The target is a response regulator receiver protein from Spongiibacteraceae bacteria. Its binding site is largely helical, centered on the C-terminal helix and extending to neighboring helices, strands and loops.

Target sequence: MTETRSPSFWIVDDSKADRIIFKETLSRLGTQLRLREIDDGEILLNELDHKKNGELPDVIFLDISMRRMNGKSALQFIREDKRYDHIYIVMQTVSYRERSECIALGADAFISKSTNFNSYLKKLAAVISDWREGA

The binder is a nanobody, whose three binding loops are CDR1, CDR2 and CDR3. Residues are numbered sequentially along each chain.

Starting sequence: EVQLVESGGGLVQAGGSLRLSCAASGFAVSTAVMDWYRQAPGKQRVVVASIVGSGITIYSNSVKGRFTISRDNAKNTVYLQMNSLKPEDTAVYYCAALGYIRRRGQLIEYWGQGTQVTVSS

Predicted structure:
């Protein structure tokens, strides 16, 4: 009855401000976790390709609007590779318009970003709870 | 199916206390975001307290220090302890739950029917 390792979360967003808000929100939720920050979709794919099974993240929070590689494109590459089928992927954007497409591409969850901190915190909490129940 | 049933409302004099209950079914309150909202006569419905799955609580400034949200996981019930009540706390109080539905890719709110709280001066 020993080990429950801390969850491994990756945040993939080219906005430093949005990554700071994400980190503060996670800290407020009090979840024990290991967090890795990535600011580029191509870097994300490289990092995944070079990780062994035990080093892969449990959850990826993936922003859609990134300058070099669109988050939907990254999602497609990830879901075309069976090695990553178990990774829970949360798409993030400022717009609800892309929700249906992201789910069809294989995202597990979708969060619209919010300028209201408590609103974002509640959305993140609900999605994390969904991930945990899926175990 | 998800159901939320509020109780504990009533008439109370200013300075008094009430405890609202929200009995939930169809999901575990320990895994959801649970809110108390209120709607005063002629006003918009606003959130006053929230408790998330981890147990973290959030309060509006108007009730901070006077109201306490809590839950009893064994009874699957959420409470709002309301102390030092003021006439401006008069409102219908609603319990709400925020859940995520993977098939729709969206967050869904579930609502109770509300319970009236009236604070007389």
């Amino acid at each position: 009855m020993t080990e429950t390792r801390s969850p491994s979360f990756w945040i993939v967003d080219d906005s430093k401000a949005d990554r700071i808000i994400f980190k503060e929100t996670l800290s407020r939720l009090g979840t024990q976790l290991r967090l890795r920050e990535i600011d580029d979709g191509e870097i994300l794919l490289n990092e995944l390709d070079h990780k062994k099974n035990g080093e892969l993240p449990d959850v990826i929070f993936l922003d859609i609007s990134m300058r070099r590689m669109n988050g939907k494109s990254a999602l497609q590459f990830i879901r075309e590779d069976k090695r990553y089928d178990h990774i829970y992927i949360v798409m993030q954007t400022v717009s609800y318009r892309e929700r249906s497409e992201c789910i069809a591409l294989g995202a597990d969850a979708f969060i619209s970003k919010s300028t209201n901190f408590n609103s974002y915190l509640k959305k993140l909490a609900a999605v994390i709870s969904d991930w945990r129940e899926g175990a | 199916e998800v159901q939320l049933v509020e109780s504990g409302g009533g008439l109370v004099q200013a300075g008094g206390s009430l405890r609202l209950s929200c009995a939930a079914s169809g999901f575990a309150v320990s895994t959801a975001v649970m809110d108390w909202y209120r709607q005063a006569p002629g006003k918009q419905r606003v959130v006053v307290a929230s408790i998330v799955g981890s147990g973290i609580t959030i309060y509006s400034n108007s009730v901070k220090g006077r109201f306490t949200i809590s839950r009893d996981n064994a009874k699957n019930t959420v409470y709002l302890q309301m102390n030092s009540l003021k006439p401006e706390d008069t409102a219908v109080y609603y319990c709400a739950a925020l859940g995520y539905i993977r098939r729709r890719g969206q967050l869904i709110e579930y609502w109770g029917q509300g319970t009236q709280v009236t604070v007389s001066s």

All structures and outcomes here are computed predictions, and none is an experimental measurement. Each step makes one or two swaps in the working design, the highest-ranking sequence up to that point, and is judged against it.

## Step 1: Tyr100Trp and Leu107Phe

The CDR3 swaps Tyr100Trp and Leu107Phe are together predicted to be advantageous, and both enter the working design. Tyr100 lies against the target's Asp108, Ala109, Val127 and Asp130. Tryptophan extends this footprint to Ile103 and Phe110 and hydrogen-bonds to the Asp108 backbone. Phe107 keeps leucine's contact with target Lys123 and adds Ile111 and Val127. Nearby, binder Gly105 replaces Arg104 and Gln106 in hydrogen bonding to target Arg99. The larger aromatic groups probably cover this mostly nonpolar patch more fully, though neither can be credited alone.

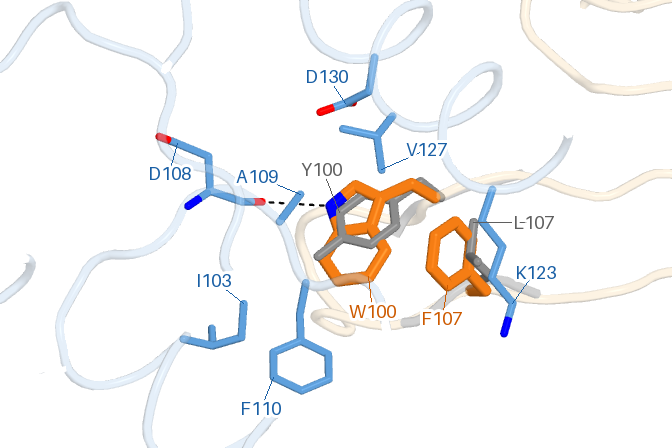
Tyr100Trp and Leu107Phe near Ile103, Asp108, Phe110, Lys123 and Val127, with old side chains gray, new ones orange and target residues blue. The close-ups each come from a single predicted structure, whose polar contacts are dashed; a bond that most other predictions lack is treated as absent in the text.

## Step 2: Gly53Ser

With Gly53Ser in CDR2, the design ranks far lower. Gly53 only grazes target Ser129, and the serine variant has no reliably predicted binding arrangement. The loop may favor a backbone shape that glycine adopts easily, but the contacts do not establish a cause.

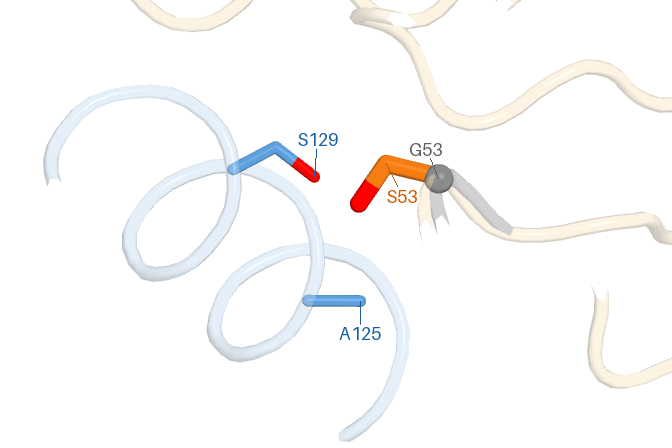
Gly53Ser laid onto the working design's pose, beside target Ala125 and Ser129.

## Step 3: Phe107Tyr

Phe107Tyr in CDR3 is computed to be strongly unfavorable. Phenylalanine rests against the target's Ile111, Lys123 and Val127, whereas the tyrosine variant cannot be placed with confidence. The only addition is a hydroxyl, which may crowd this surface or be buried without a hydrogen-bond partner.

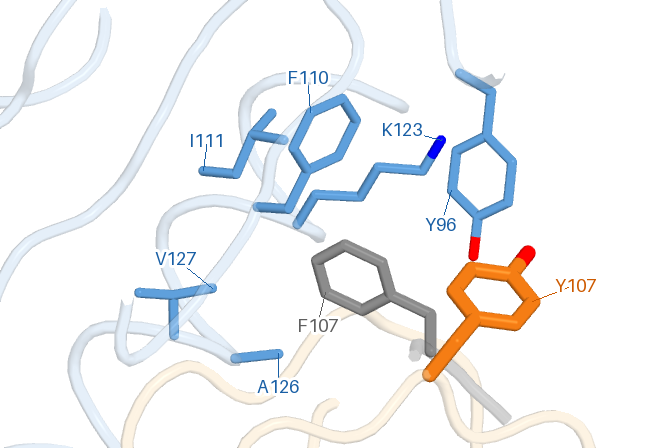
Phe107Tyr overlaid on the working design's pose, among target Tyr96, Ile111, Lys123 and Val127.

## Step 4: Leu98Gln and Trp100Ile

Combining Leu98Gln and Trp100Ile in CDR3 is predicted to be severely damaging. Leu98 leans on target Lys122, and Trp100 covers the patch around Phe110 and Val127. After the swaps, no dependable complex emerges. Glutamine makes a nonpolar contact polar, while isoleucine lacks tryptophan's broad ring and its hydrogen-bond donor, so either could be responsible.

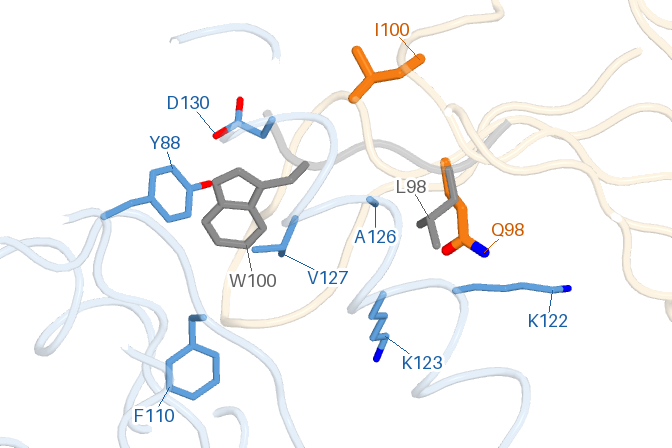
Leu98Gln and Trp100Ile placed on the working design's pose, near target Phe110, Lys122, Val127 and Asp130.

## Step 5: Val52Ala

The CDR2 swap Val52Ala ranks much lower. Valine sits against target Ala125, and with alanine the binder's placement becomes uncertain. Since the target side chain is so short, the binder may need valine's bulk to close the gap to the helix.

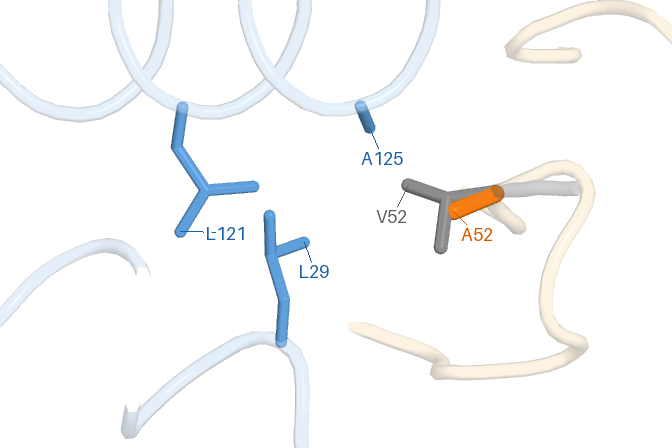
Val52Ala superimposed on the working design's pose, with target Leu29, Leu121 and Ala125.

## Step 6: Gly53Asn and Ile58Leu

Gly53Asn and Ile58Leu, both in CDR2, are computed to be unfavorable as a pair. Asn53 turns glycine's faint contact with target Ser129 into a hydrogen bond. Leu58 settles against target Asn118 and Lys122, where isoleucine only skims Arg28, Asn118 and Leu121. Elsewhere, the backbone of binder Thr31 gains a bond to Ser129, but binder Phe107 loses target Ile111. Local gains may thus come at the expense of fit in another loop, although the two swaps cannot be separated. Neither is kept.

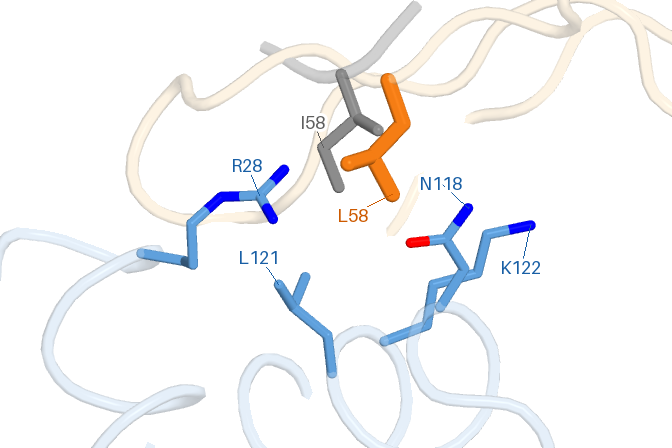
Ile58Leu beside target Arg28, Asn118, Leu121 and Lys122.

## Step 7: Ser50Asp and Trp100Thr

A variant carrying Ser50Asp in CDR2 and Trp100Thr in CDR3 ranks far lower. Ser50 lightly brushes target Lys122, and an aspartate could in principle pair with that lysine, but there is no trustworthy structure to show it. Threonine is probably too small to replace tryptophan's spread from target Ile103 to Asp130. Each swap's share of the loss is unknown.

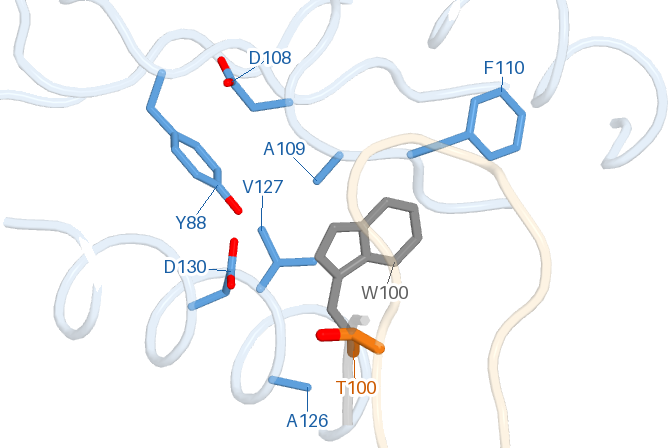
Trp100Thr laid onto the working design's pose, facing target Asp108, Ala109, Phe110, Val127 and Asp130.

## Step 8: Ile56Pro

Ile56Pro in CDR2 is computed to be favorable and joins the working design. Isoleucine contacts target Leu29, while proline meets both Leu29 and Arg28. Its ring restricts the backbone and may steady the loop against this helix.

Other contacts shift as well. Binder Thr31 gains a hydrogen bond to target Ser129, binder Val33 reaches Ala125, and binder Val52 moves from Ala125 to Leu121. In CDR3, Arg102 and Gln106 lose packing against target Asp130 and Arg99, respectively. The benefit may therefore reflect a broader adjustment of the interface.

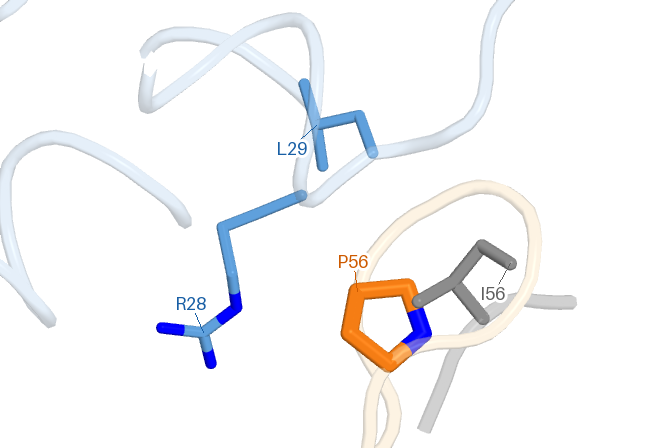
Ile56Pro next to target Arg28 and Leu29.

## Step 9: Asp35Ser

In CDR1, Asp35Ser is predicted to be highly damaging. Aspartate forms a salt bridge with target Lys122, and the serine variant yields no convincing binding mode. A short, neutral side chain cannot balance the lysine's charge, which likely explains the loss.

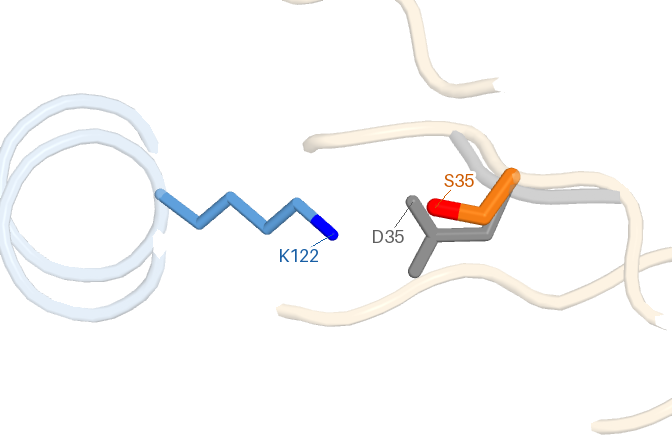
Asp35Ser overlaid on the working design's pose, opposite target Lys122.

## Step 10: Arg102Trp

The design ranks much lower with Arg102Trp in CDR3. Arginine holds target Asp130 through both a salt bridge and a hydrogen bond to its backbone. With tryptophan, the predicted complex is unreliable. A rigid, uncharged ring seems a poor substitute for a flexible cation at this acidic spot.

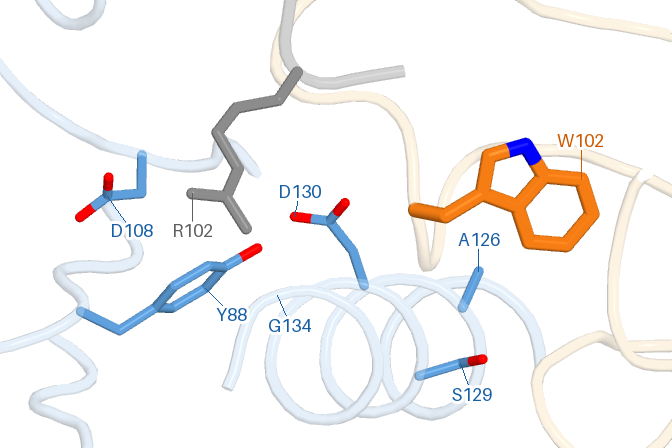
Arg102Trp placed on the working design's pose, near target Tyr88, Asp108 and Asp130.

## Step 11: Leu98Val

Leu98Val in CDR3 is computed to be strongly unfavorable. In the current working design, leucine lies against target Lys122 and Lys123, whereas valine makes only a glancing contact with Ala126. Lysine's hydrocarbon stem offers a useful nonpolar surface, and valine appears too short to reach it.

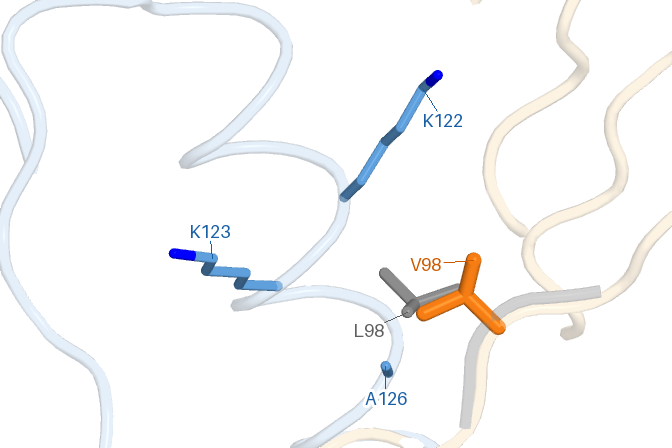
Leu98Val with target Lys122, Lys123 and Ala126.

## Step 12: Val33Met and Gly105Trp

Together, Val33Met in CDR1 and Gly105Trp in CDR3 are predicted to be severely damaging. Val33 fits against the target's Lys122, Ala125 and Ala126, and the Gly105 backbone hydrogen-bonds to target Arg99. The variant's contacts cannot be assigned with confidence. Methionine might crowd the helix, or tryptophan might distort the loop, but neither effect is isolated.

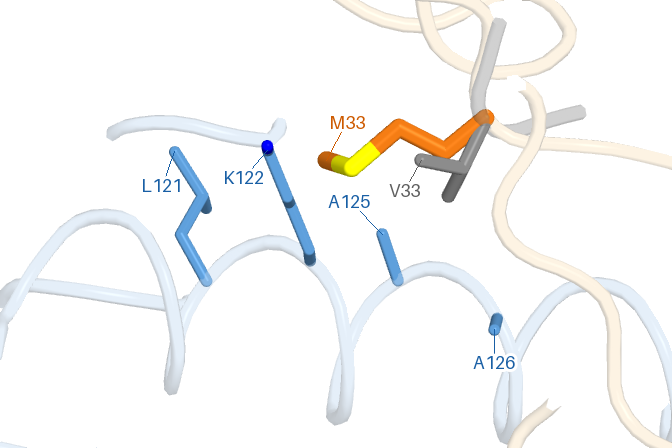
Val33Met beside target Leu121, Lys122, Ala125 and Ala126.

## Step 13: Asp35Trp

Asp35Trp in CDR1 ranks far lower. Tryptophan still touches target Lys122, but the salt bridge is gone, as are that lysine's hydrogen bond with binder Ser50 and its contact with binder Val52. Binder Val33 also loses target Ala126. New contacts from binder Val52 to Leu29 and from binder Ser54 to the Gly30 backbone do not compensate. With both serine and tryptophan disfavored here, charge seems to matter more than size.

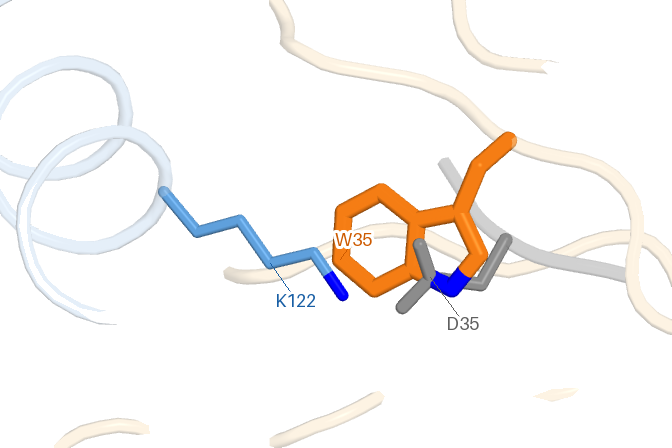
Asp35Trp facing target Lys122.

## Step 14: Arg102Gln

The CDR3 swap Arg102Gln is computed to be very unfavorable. It removes arginine's salt bridge and backbone bond to target Asp130, and no clear binding geometry takes their place. Glutamine can donate hydrogen bonds but is shorter and neutral. Alongside the tryptophan result, this suggests a need for positive charge on a long side chain.

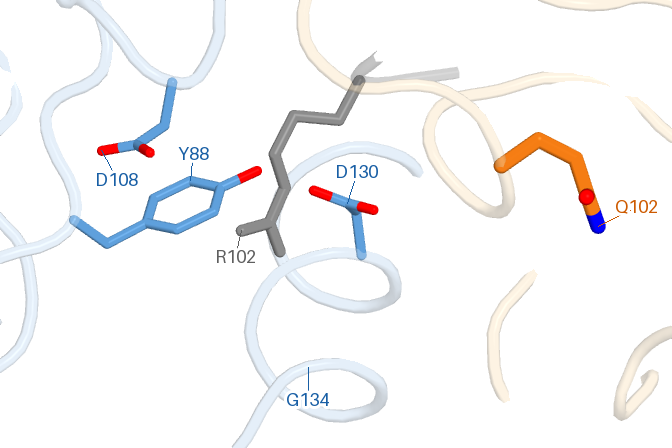
Arg102Gln superimposed on the working design's pose, near target Tyr88, Asp108, Asp130 and Gly134.

## Step 15: Gly99Lys

Gly99Lys in CDR3 is predicted to be advantageous and is carried forward. Glycine scarcely meets target Ala126, while lysine reaches Glu133 and forms a salt bridge. Binder Thr31 trades its hydrogen bond to Ser129 for bonding and packing with Glu133. Binder Val52 gains target Leu29, and binder Val33 loses Ala125 and Ala126. The new charge pair plausibly anchors the binder at the acidic end of the helix.

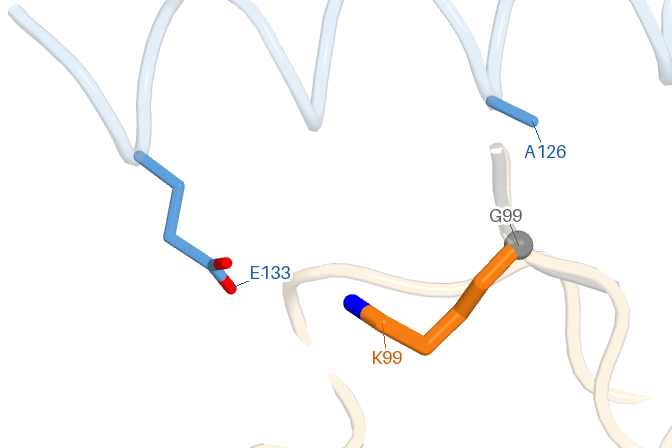
Gly99Lys with target Ala126 and Glu133.

## The resulting design

The best design of the series carries Ile56Pro, Gly99Lys, Tyr100Trp and Leu107Phe. It ranks far higher than the starting sequence, and its interface is predicted with confidence.

Final sequence: EVQLVESGGGLVQAGGSLRLSCAASGFAVSTAVMDWYRQAPGKQRVVVASIVGSGPTIYSNSVKGRFTISRDNAKNTVYLQMNSLKPEDTAVYYCAALKWIRRRGQFIEYWGQGTQVTVSS

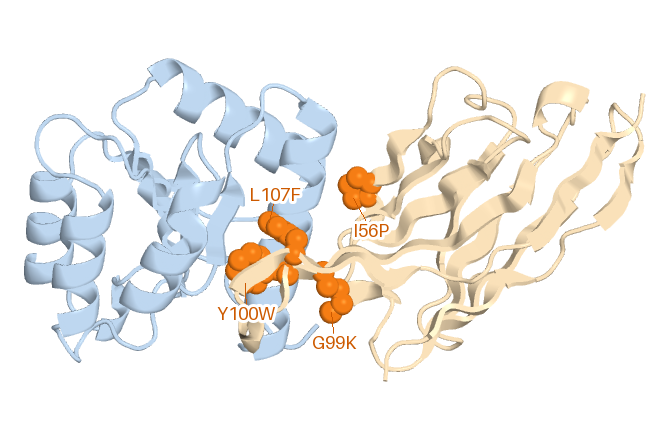
The whole final complex, with the target pale blue, the binder pale orange and side chains that differ from the start as orange spheres.

The predictions favor a binder that matches the charges along the target's C-terminal helix: Asp35 opposite target Lys122, Arg102 opposite Asp130, and Lys99 opposite Glu133. They also favor Trp100 and Phe107 as a pair, spreading aromatic surface over the region around target Phe110 and Val127. Aliphatic side chains of sufficient reach complete the fit, with binder Leu98 on Lys122 and binder Val52 on Leu29 and Ala125. In CDR2, proline is preferred at position 56 and glycine at position 53.

The same predictions argue against removing the charge at binder position 35 or 102, shortening the side chain at 52 or 98, and adding a hydroxyl to the ring at 107. Smaller residues at 100 and bulkier ones at 33 or 105 are also suspect, although that evidence comes only from paired swaps.